# Minibinder variants against insect muscle fatty acid-binding protein

The target was muscle fatty acid-binding protein from Hexapoda.

Target sequence: MVKQFAGIKYKLSQSENFDDYMKALGVGLVTRKMGNAVSPVIELLEENGEYTLKSSSTFKNTVIKFKLGEEFDQETPDGRKVKSTITLENDNKLVEVQKGEKETTLVREFSKDEVKMTLTIDDIVCTRIYKVIE

Starting binder sequence: NLGEERRKRRRIVAAFKKLRRYFQERGEAEYAHVMLDFINVARNGNAETADQITIVLEAAKEYLRDKGLLTQELQGLLAEAFAALQ

Folding the sequences together gives this model.
Amino acid sequence: MVKQFAGIKYKLSQSENFDDYMKALGVGLVTRKMGNAVSPVIELLEENGEYTLKSSSTFKNTVIKFKLGEEFDQETPDGRKVKSTITLENDNKLVEVQKGEKETTLVREFSKDEVKMTLTIDDIVCTRIYKVIE
Amino acid sequence: NLGEERRKRRRIVAAFKKLRRYFQERGEAEYAHVMLDFINVARNGNAETADQITIVLEAAKEYLRDKGLLTQELQGLLAEAFAALQ
């Protein structure tokens, strides 16, 4: 159950291909530089079947609230308006599909020590590793 | 002391307001938005925040120079911002 990881905070420790991922999304250079310069802290919360994903960084804090399998509207940190659906692929893995001008997939695999986030657009795969901090 | 910190924050905010105006007048919406983000963060920031802003601003300056977009006016505005951040 992914809710077993609720309340644990994870900070970005490793990032690969994030600039190429953002570029493929049409994110402008300076916004990409901001994204590459920060190490966000993420936290999952769960209450009565509703999930909250928080991301905190120097320049941006985001909060999304969702129920598994139910589509919701989201404005991404870079300003895209997308329709998102998040599902639980297994006890540790949340799969988010964002539908907008382009479709992206965000896979978050939780463990006691880290969250491995895999972001996919077209043939570009970005990997971001968040390590537990509390 | 608190008075010096508040004066520094005001200088930082003033410098980025000038940069935001510079980019707005030239239709550079992305850069203008980034300057606004810096203004908002600087009002409540600390030394670590100033360092992170500096890292991003240095990268932006490097890109602008590489593209031949670093006008003399922009160089002066950036210099003022860097001085305020230190």
């Amino acid at each position: 159950m992914v809710k077993q990881f609720a309340g644990i905070k994870y900070k970005l420790s490793q990032s690969e291909n994030f600039d190429d991922y953002m570029k493929a999304l049409g994110v402008g250079l300076v916004t990409r530089k901001m994204g590459n310069a920060v190490s966000p802290v993420i936290e999952l919360l769960e209450e009565n079947g509703e999930y909250t994903l928080k991301s905190s960084s120097t320049f941006k804090n985001t909060v999304i609230k969702f129920k598994l399998g139910e589509e919701f509207d989201q404005e991404t940190p870079d300003g895209r308006k997308v329709k998102s659906t998040i599902t639980l692929e297994n006890d540790n893995k949340l799969v988010e599909v964002q539908k907008g001008e382009k479709e992206t997939t965000l896979v978050r695999e939780f463990s006691k020590d880290e969250v491995k986030m895999t972001l996919t657009i077209d043939d570009i795969v970005c990997t971001r590793i968040y390590k537990v901090i509390e | 002391n608190l008075g010096e910190e508040r004066r520094k924050r005001r200088r930082i905010v003033a410098a980025f307001k000038k940069l935001r105006r510079y980019f707005q007048e030239r239709g550079e919406a992305e850069y203008a938005h980034v300057m606004l983000d810096f203004i908002n963060v600087a009002r409540n920031g600390n030394a670590e925040t100033a360092d992170q802003i500096t890292i991003v601003l240095e990268a932006a300056k490097e890109y602008l120079r590489d593209k031949g977009l670093l006008t003399q006016e922009l160089q002066g505005l950036l210099a003022e911002a860097f001085a305020a951040l230190q």

Nothing here was measured: every structure and every effect on binding is a computed prediction.

## V34S, V56L and Y63I

When it came to V34S, V56L and Y63I together, predicted binding got worse. In the starting design, which was the first template, binder Val34 lay against target Val30 and Met34, binder Val56 against target Lys33, Met34 and Phe59, and binder Tyr63 against target Leu29. The variant could not be placed reliably on the target. A polar serine may have suited this greasy surface poorly, but its effect was not isolated.

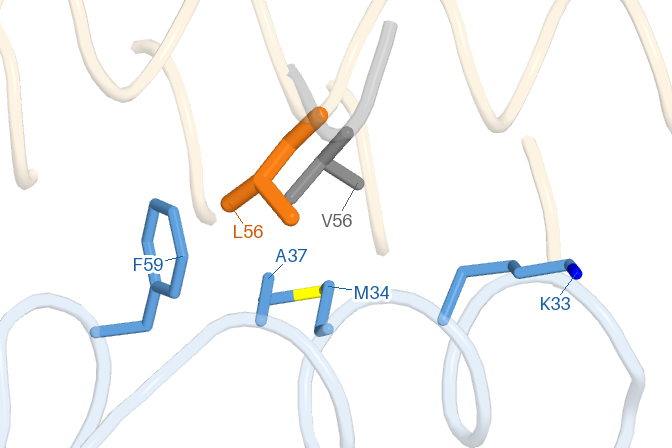
V56L, with the variant laid onto the template's pose, showing the old side chain in gray, the new one in orange and target Lys33, Met34, Ala37 and Phe59 in blue. Only one of the repeated predictions is pictured each time, with dashes for its possible hydrogen bonds; some don't hold up in repeat predictions, and the text doesn't count them.

## Y63I

All told, the Y63I variant was predicted to bind much as the template did. On the binder's third helix, isoleucine kept the tyrosine's contact with target Leu29 and also reached target Val30, while binder Ile53 lost touch with target Phe59. The aromatic ring seemed dispensable, but the change was not kept.

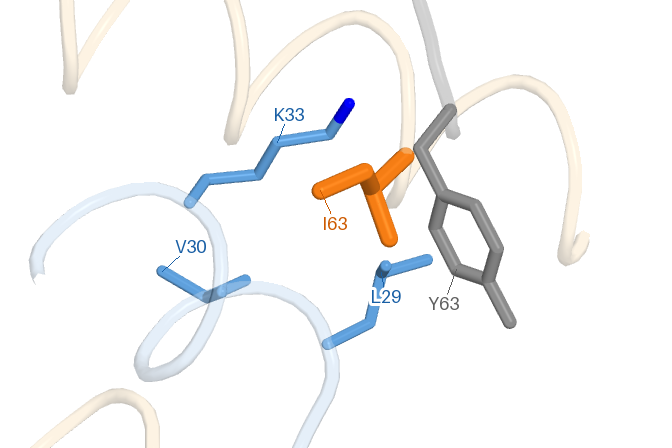
Y63I beside target Leu29, Val30 and Lys33.

## D37L, D51R and A60V

On this prediction, D37L, D51R and A60V would make binding stronger. Asp37, on the binder's second helix, had only grazed target Met34 and Lys60, whereas leucine settled against Met34. Binder position 51 had no lasting target contact with either side chain, and position 60 still only brushed target Val30. Elsewhere, binder Gln52 gained contact with target Phe59.

Replacing a charge with a hydrocarbon beside methionine was a plausible source of the gain, though no change was tested alone. This variant became the template.

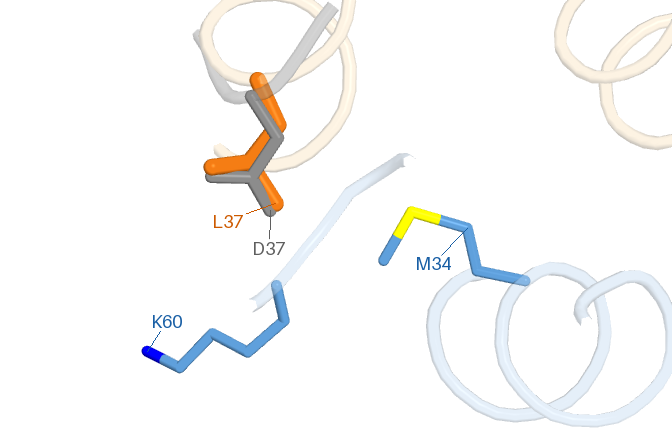
D37L with target Met34 and Lys60.

## V34L, L37E and F38W

With V34L, L37E and F38W, modelled binding got worse. In the template, all three binder residues touched target Met34, with Val34 also meeting target Val30 and Phe38 meeting target Phe59. No dependable bound arrangement emerged for the variant. Glutamate returned a charge to a nonpolar patch and the other two changes added bulk, either of which might have hurt.

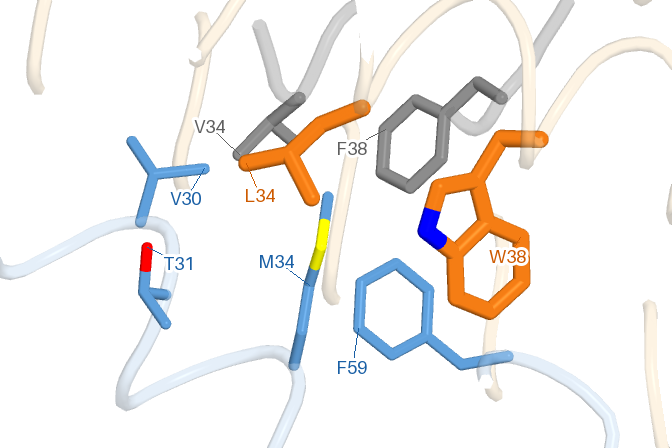
V34L and F38W near target Val30, Thr31, Met34 and Phe59.

## V41A

Overall, the V41A variant was computed to bind the target more strongly. Valine, on the binder's second helix, had touched target Phe59, and alanine touched both that residue and its loop neighbor Thr58. Binder Thr49 also came into contact with target Thr58. The smaller side chain may have let the loop sit closer. V41A was carried into the template.

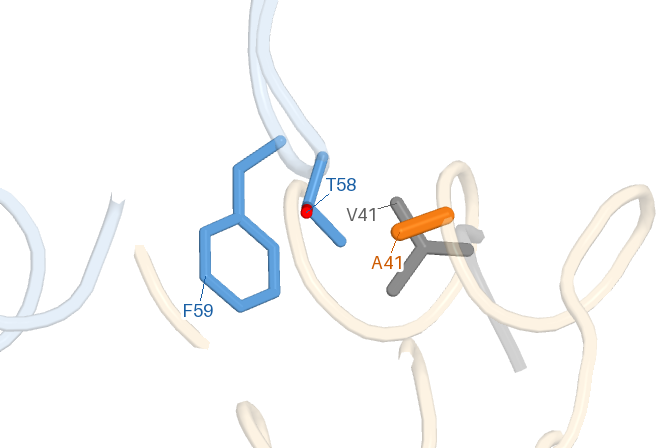
V41A beside target Thr58 and Phe59.

## A14E

By this prediction, A14E would leave binding about the same. Position 14, on the binder's first helix, made no persistent target contact as alanine or glutamate, which probably explained why the added charge mattered so little. The template kept alanine.

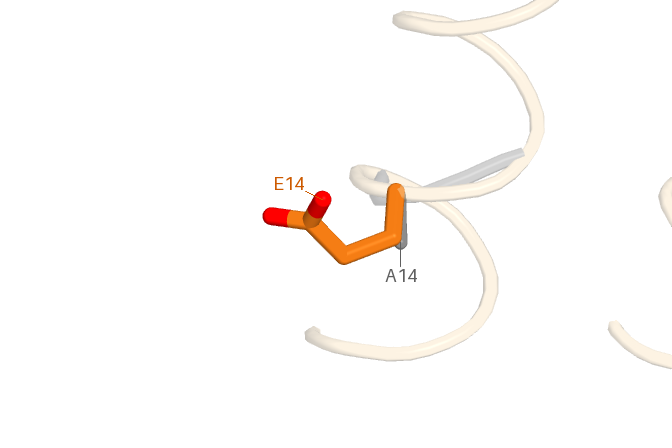
A14E, with no target residue near enough to be drawn.

## H33D

As for H33D, predicted binding stayed about where it was. Although position 33 lay on the binder's second helix, next to interface residues, neither histidine nor aspartate engaged the target consistently. The change was left out.

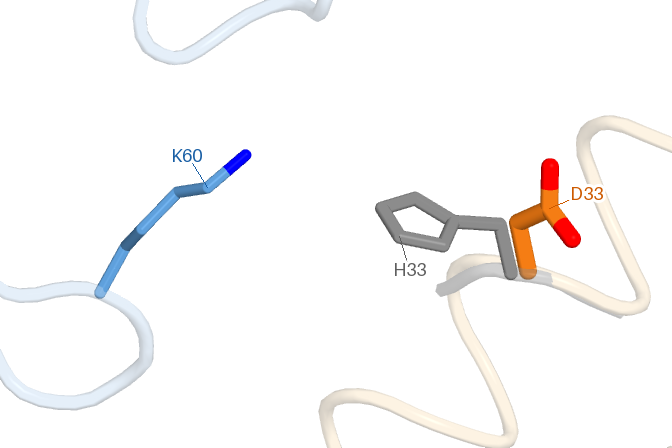
H33D with target Lys60.

## Q52S, V56M and A59D

All told, the variant with Q52S, V56M and A59D was predicted to bind far more weakly. On the template's third helix, Gln52 had hydrogen-bonded to target Thr58 and rested against Thr58 and Phe59. Binder Val56 had met target Lys33 and Met34, and binder Ala59 had met the same lysine.

The variant's position on the target was uncertain. Serine may have been too short to reach the loop, or methionine and aspartate may have fitted badly where compact nonpolar residues had been.

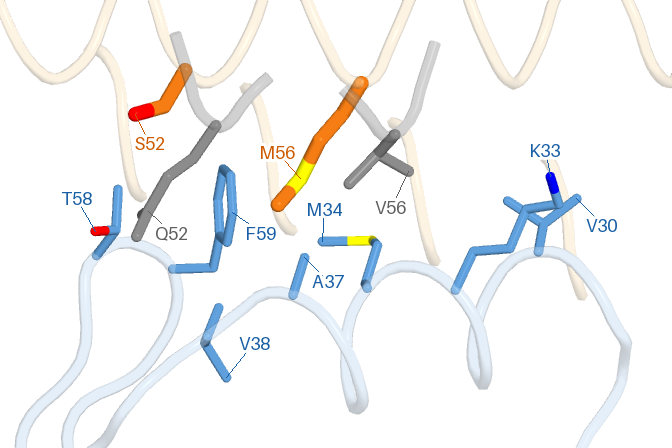
V56M and Q52S among target Val30, Lys33, Met34, Ala37, Val38, Thr58 and Phe59.

## I53Y

On this prediction, I53Y would make binding much weaker. Tyrosine, on the binder's third helix, touched target Phe59 as isoleucine had, but binder Val56 lost its contact with target Lys33. The larger ring may have shifted the helix, although the contacts alone did not account for so large a loss.

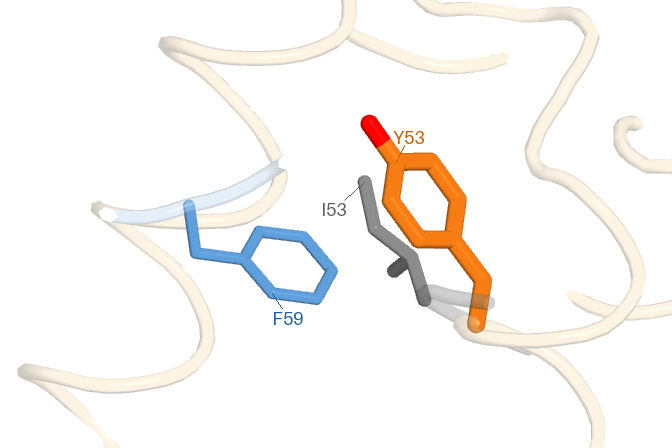
I53Y beside target Phe59.

## Q52W

When it came to Q52W, computed binding got far worse. The binder's glutamine had offered target Thr58 a hydrogen bond while fitting against Thr58 and Phe59. With tryptophan, no trustworthy complex was obtained. A bulky, rigid ring probably could not reproduce what the slender amide did at this loop.

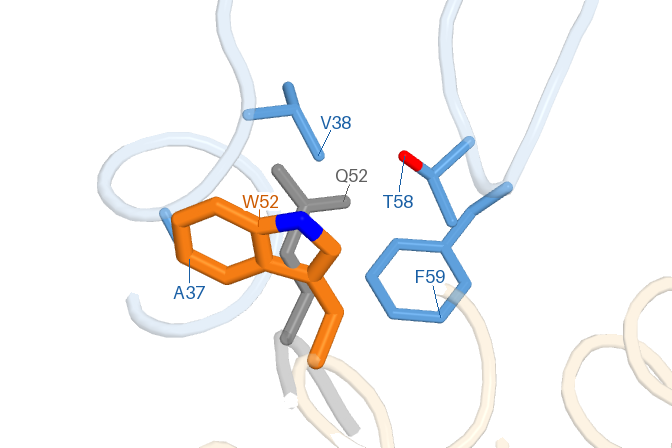
Q52W with target Ala37, Val38, Thr58 and Phe59.

## E30D, Q52D and I53W

Taken as a whole, the variant with E30D, Q52D and I53W was expected to bind far more weakly. Binder Glu30 had touched target Gly28 and Val30, and had hydrogen-bonded to the backbone of Val30 and Thr31 and to the Thr31 side chain. Binder Gln52 and Ile53 had engaged the target's Thr58–Phe59 loop.

The variant found no convincing placement. Tryptophan at position 53 echoed the bulk of I53Y, but either short aspartate could also have contributed.

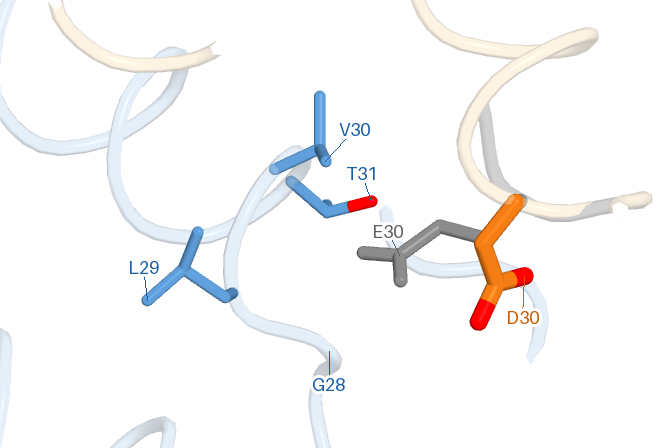
E30D, with the variant laid onto the template's pose, near target Gly28, Leu29, Val30 and Thr31.

## V34W, L37V and Q52N

As modelled, V34W, L37V and Q52N would make little difference to binding. Binder Trp34 stayed on target Val30, while position 37 traded target Met34 for Phe59. Binder Asn52 preserved the loop contacts, including the hydrogen bond to target Thr58, and added target Ala37.

Elsewhere, binder Val56 gained target Phe59, but binder Glu30 lost its contacts with target Gly28 and Val30, including a backbone hydrogen bond. Gains and losses may have cancelled, and the template was unchanged.

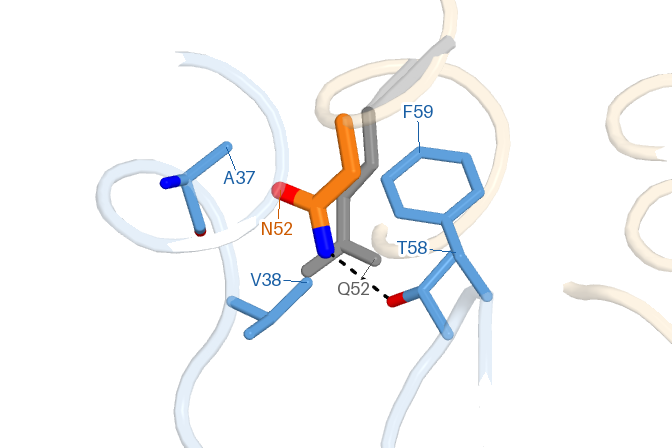
Q52N with target Ala37, Val38, Thr58 and Phe59.

## A41G

With A41G, predicted binding got worse. The binder's alanine had touched target Thr58 and Phe59, and glycine maintained neither contact. Glycine also tends to destabilize helices. Since alanine had outperformed valine too, a single methyl group appeared to suit this space best of the three.

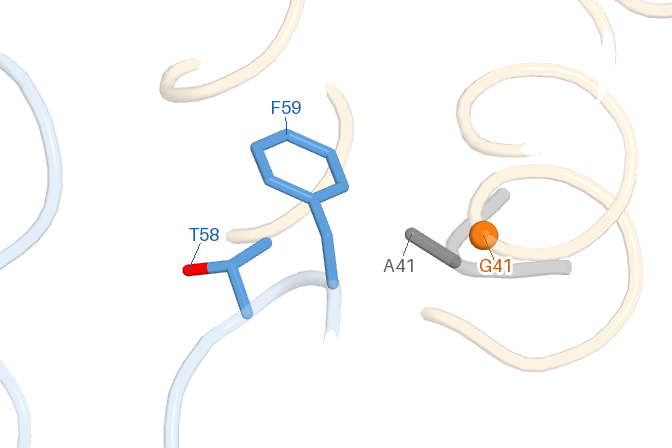
A41G beside target Thr58 and Phe59.

## E30F

All told, the E30F variant was predicted to bind far more strongly. Phenylalanine, on the binder's second helix, gave up the glutamate's hydrogen bonds and simply lay against target Val30. Binder Gln52 gained a hydrogen bond to the backbone of target Ala37, and binder Val56 gained target Phe59. Binder Tyr31, Thr49 and Val56 lost contact with target Val30, Thr58 and Lys33, respectively.

A nonpolar ring may have suited this spot better than a carboxylate, which is costly to strip of water, and the distant changes suggested that the binder had resettled. E30F joined the template.

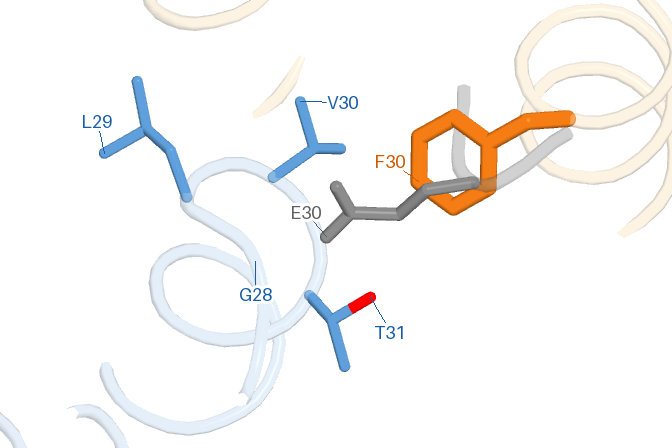
E30F near target Gly28, Leu29, Val30 and Thr31.

## F30T, F38M and V60M

On this prediction, F30T, F38M and V60M would make binding much weaker. Threonine at binder position 30 lost the ring's contact with target Val30. Binder Met38 kept target Phe59 and added Met34, and binder Met60 touched target Val30 as valine had in the template. Losing Phe30 was the likeliest cause, given the E30F result, but the methionines could not be cleared.

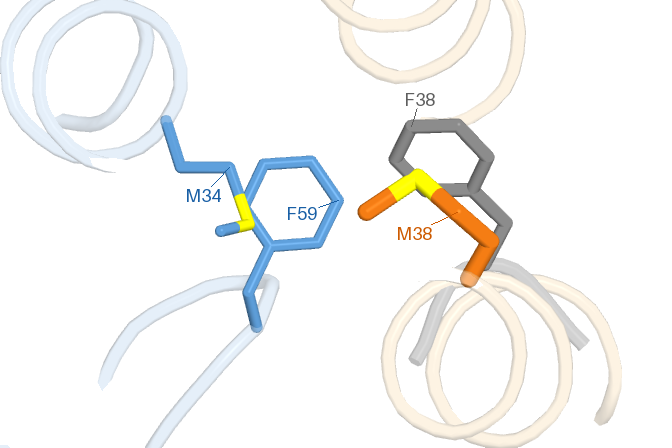
F38M with target Met34 and Phe59.

## F38V

When it came to F38V, computed binding stayed roughly where it was. Valine only skimmed target Phe59, against which the binder's phenylalanine had rested. Binder Gln52 picked up that target residue, and binder Ile55 reached target Ala37, perhaps compensating. The template retained Phe38.

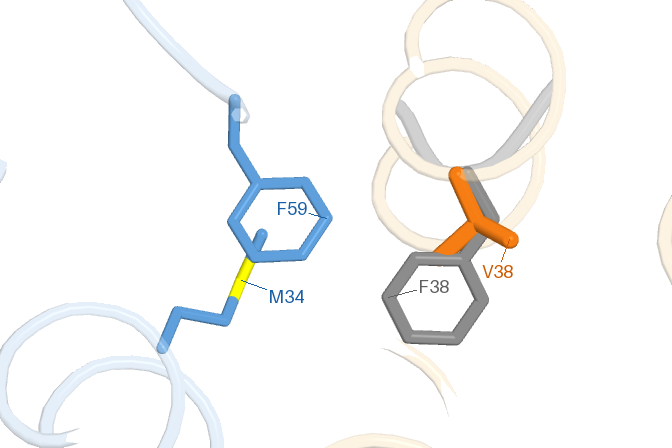
F38V with target Met34 and Phe59.

## F16L, Q52K and Y63D

On balance, the variant with F16L, Q52K and Y63D was predicted to bind about as well as the template. Binder position 16 had no steady part in the interface before or after. Binder Lys52 kept a hydrogen bond to target Thr58 and gained Phe59, but lost the glutamine's contact and backbone hydrogen bond with target Ala37. Binder position 63 moved from target Leu29 to Val30. The preserved bond to Thr58 may have helped, and none of these changes was kept.

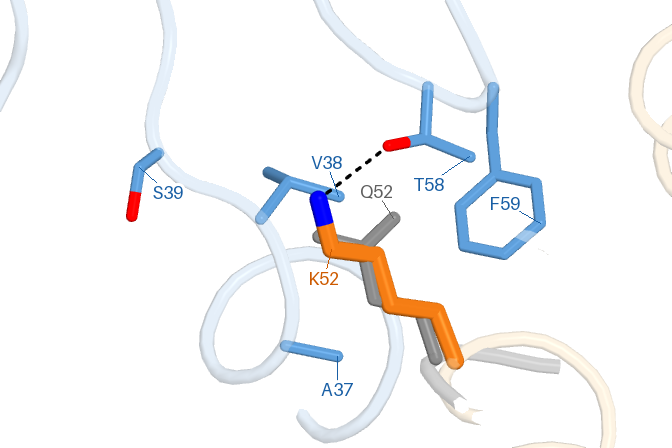
Q52K among target Ala37, Val38, Ser39, Thr58 and Phe59.

## The design with E30F, D37L, V41A, D51R and A60V

The best design overall carried these five changes and was predicted to bind far more strongly than the start, with a confidently modelled interface.

Final binder sequence: NLGEERRKRRRIVAAFKKLRRYFQERGEAFYAHVMLLFINAARNGNAETARQITIVLEAVKEYLRDKGLLTQELQGLLAEAFAALQ

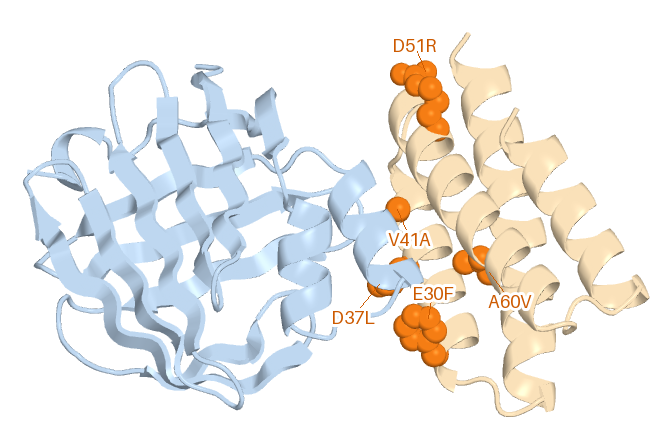
The whole final complex, with the target in pale blue, the binder in pale orange and side chains that differ from the start as orange spheres.

The predictions favored a largely nonpolar face on the binder's second and third helices. Along the target's helix, binder Phe30, Val34 and Val60 covered Val30, binder Leu37 and Val56 covered Met34, and binder Ala59 and Tyr63 met Lys33 and Leu29, respectively. Phenylalanine at position 30 had the clearest support, while Leu37 and Val60 were favored only as part of a group.

At the target's Thr58–Phe59 loop, the predictions favored alanine at binder position 41, isoleucine over a large aromatic at 53, and a polar side chain at 52 able to hydrogen-bond to Thr58. Glutamine served there, and asparagine and lysine were tolerated alongside other changes. Binder positions 38 and 63 did not need their rings, and single changes at 14 and 33 made little difference.

The changes to avoid, on these predictions, were glycine at 41, tryptophan at 52 and tyrosine at 53. Combinations that put serine at 34, glutamate at 37 or aspartate at 59, or that enlarged Val56, also fared poorly, though the share of each change remained unresolved.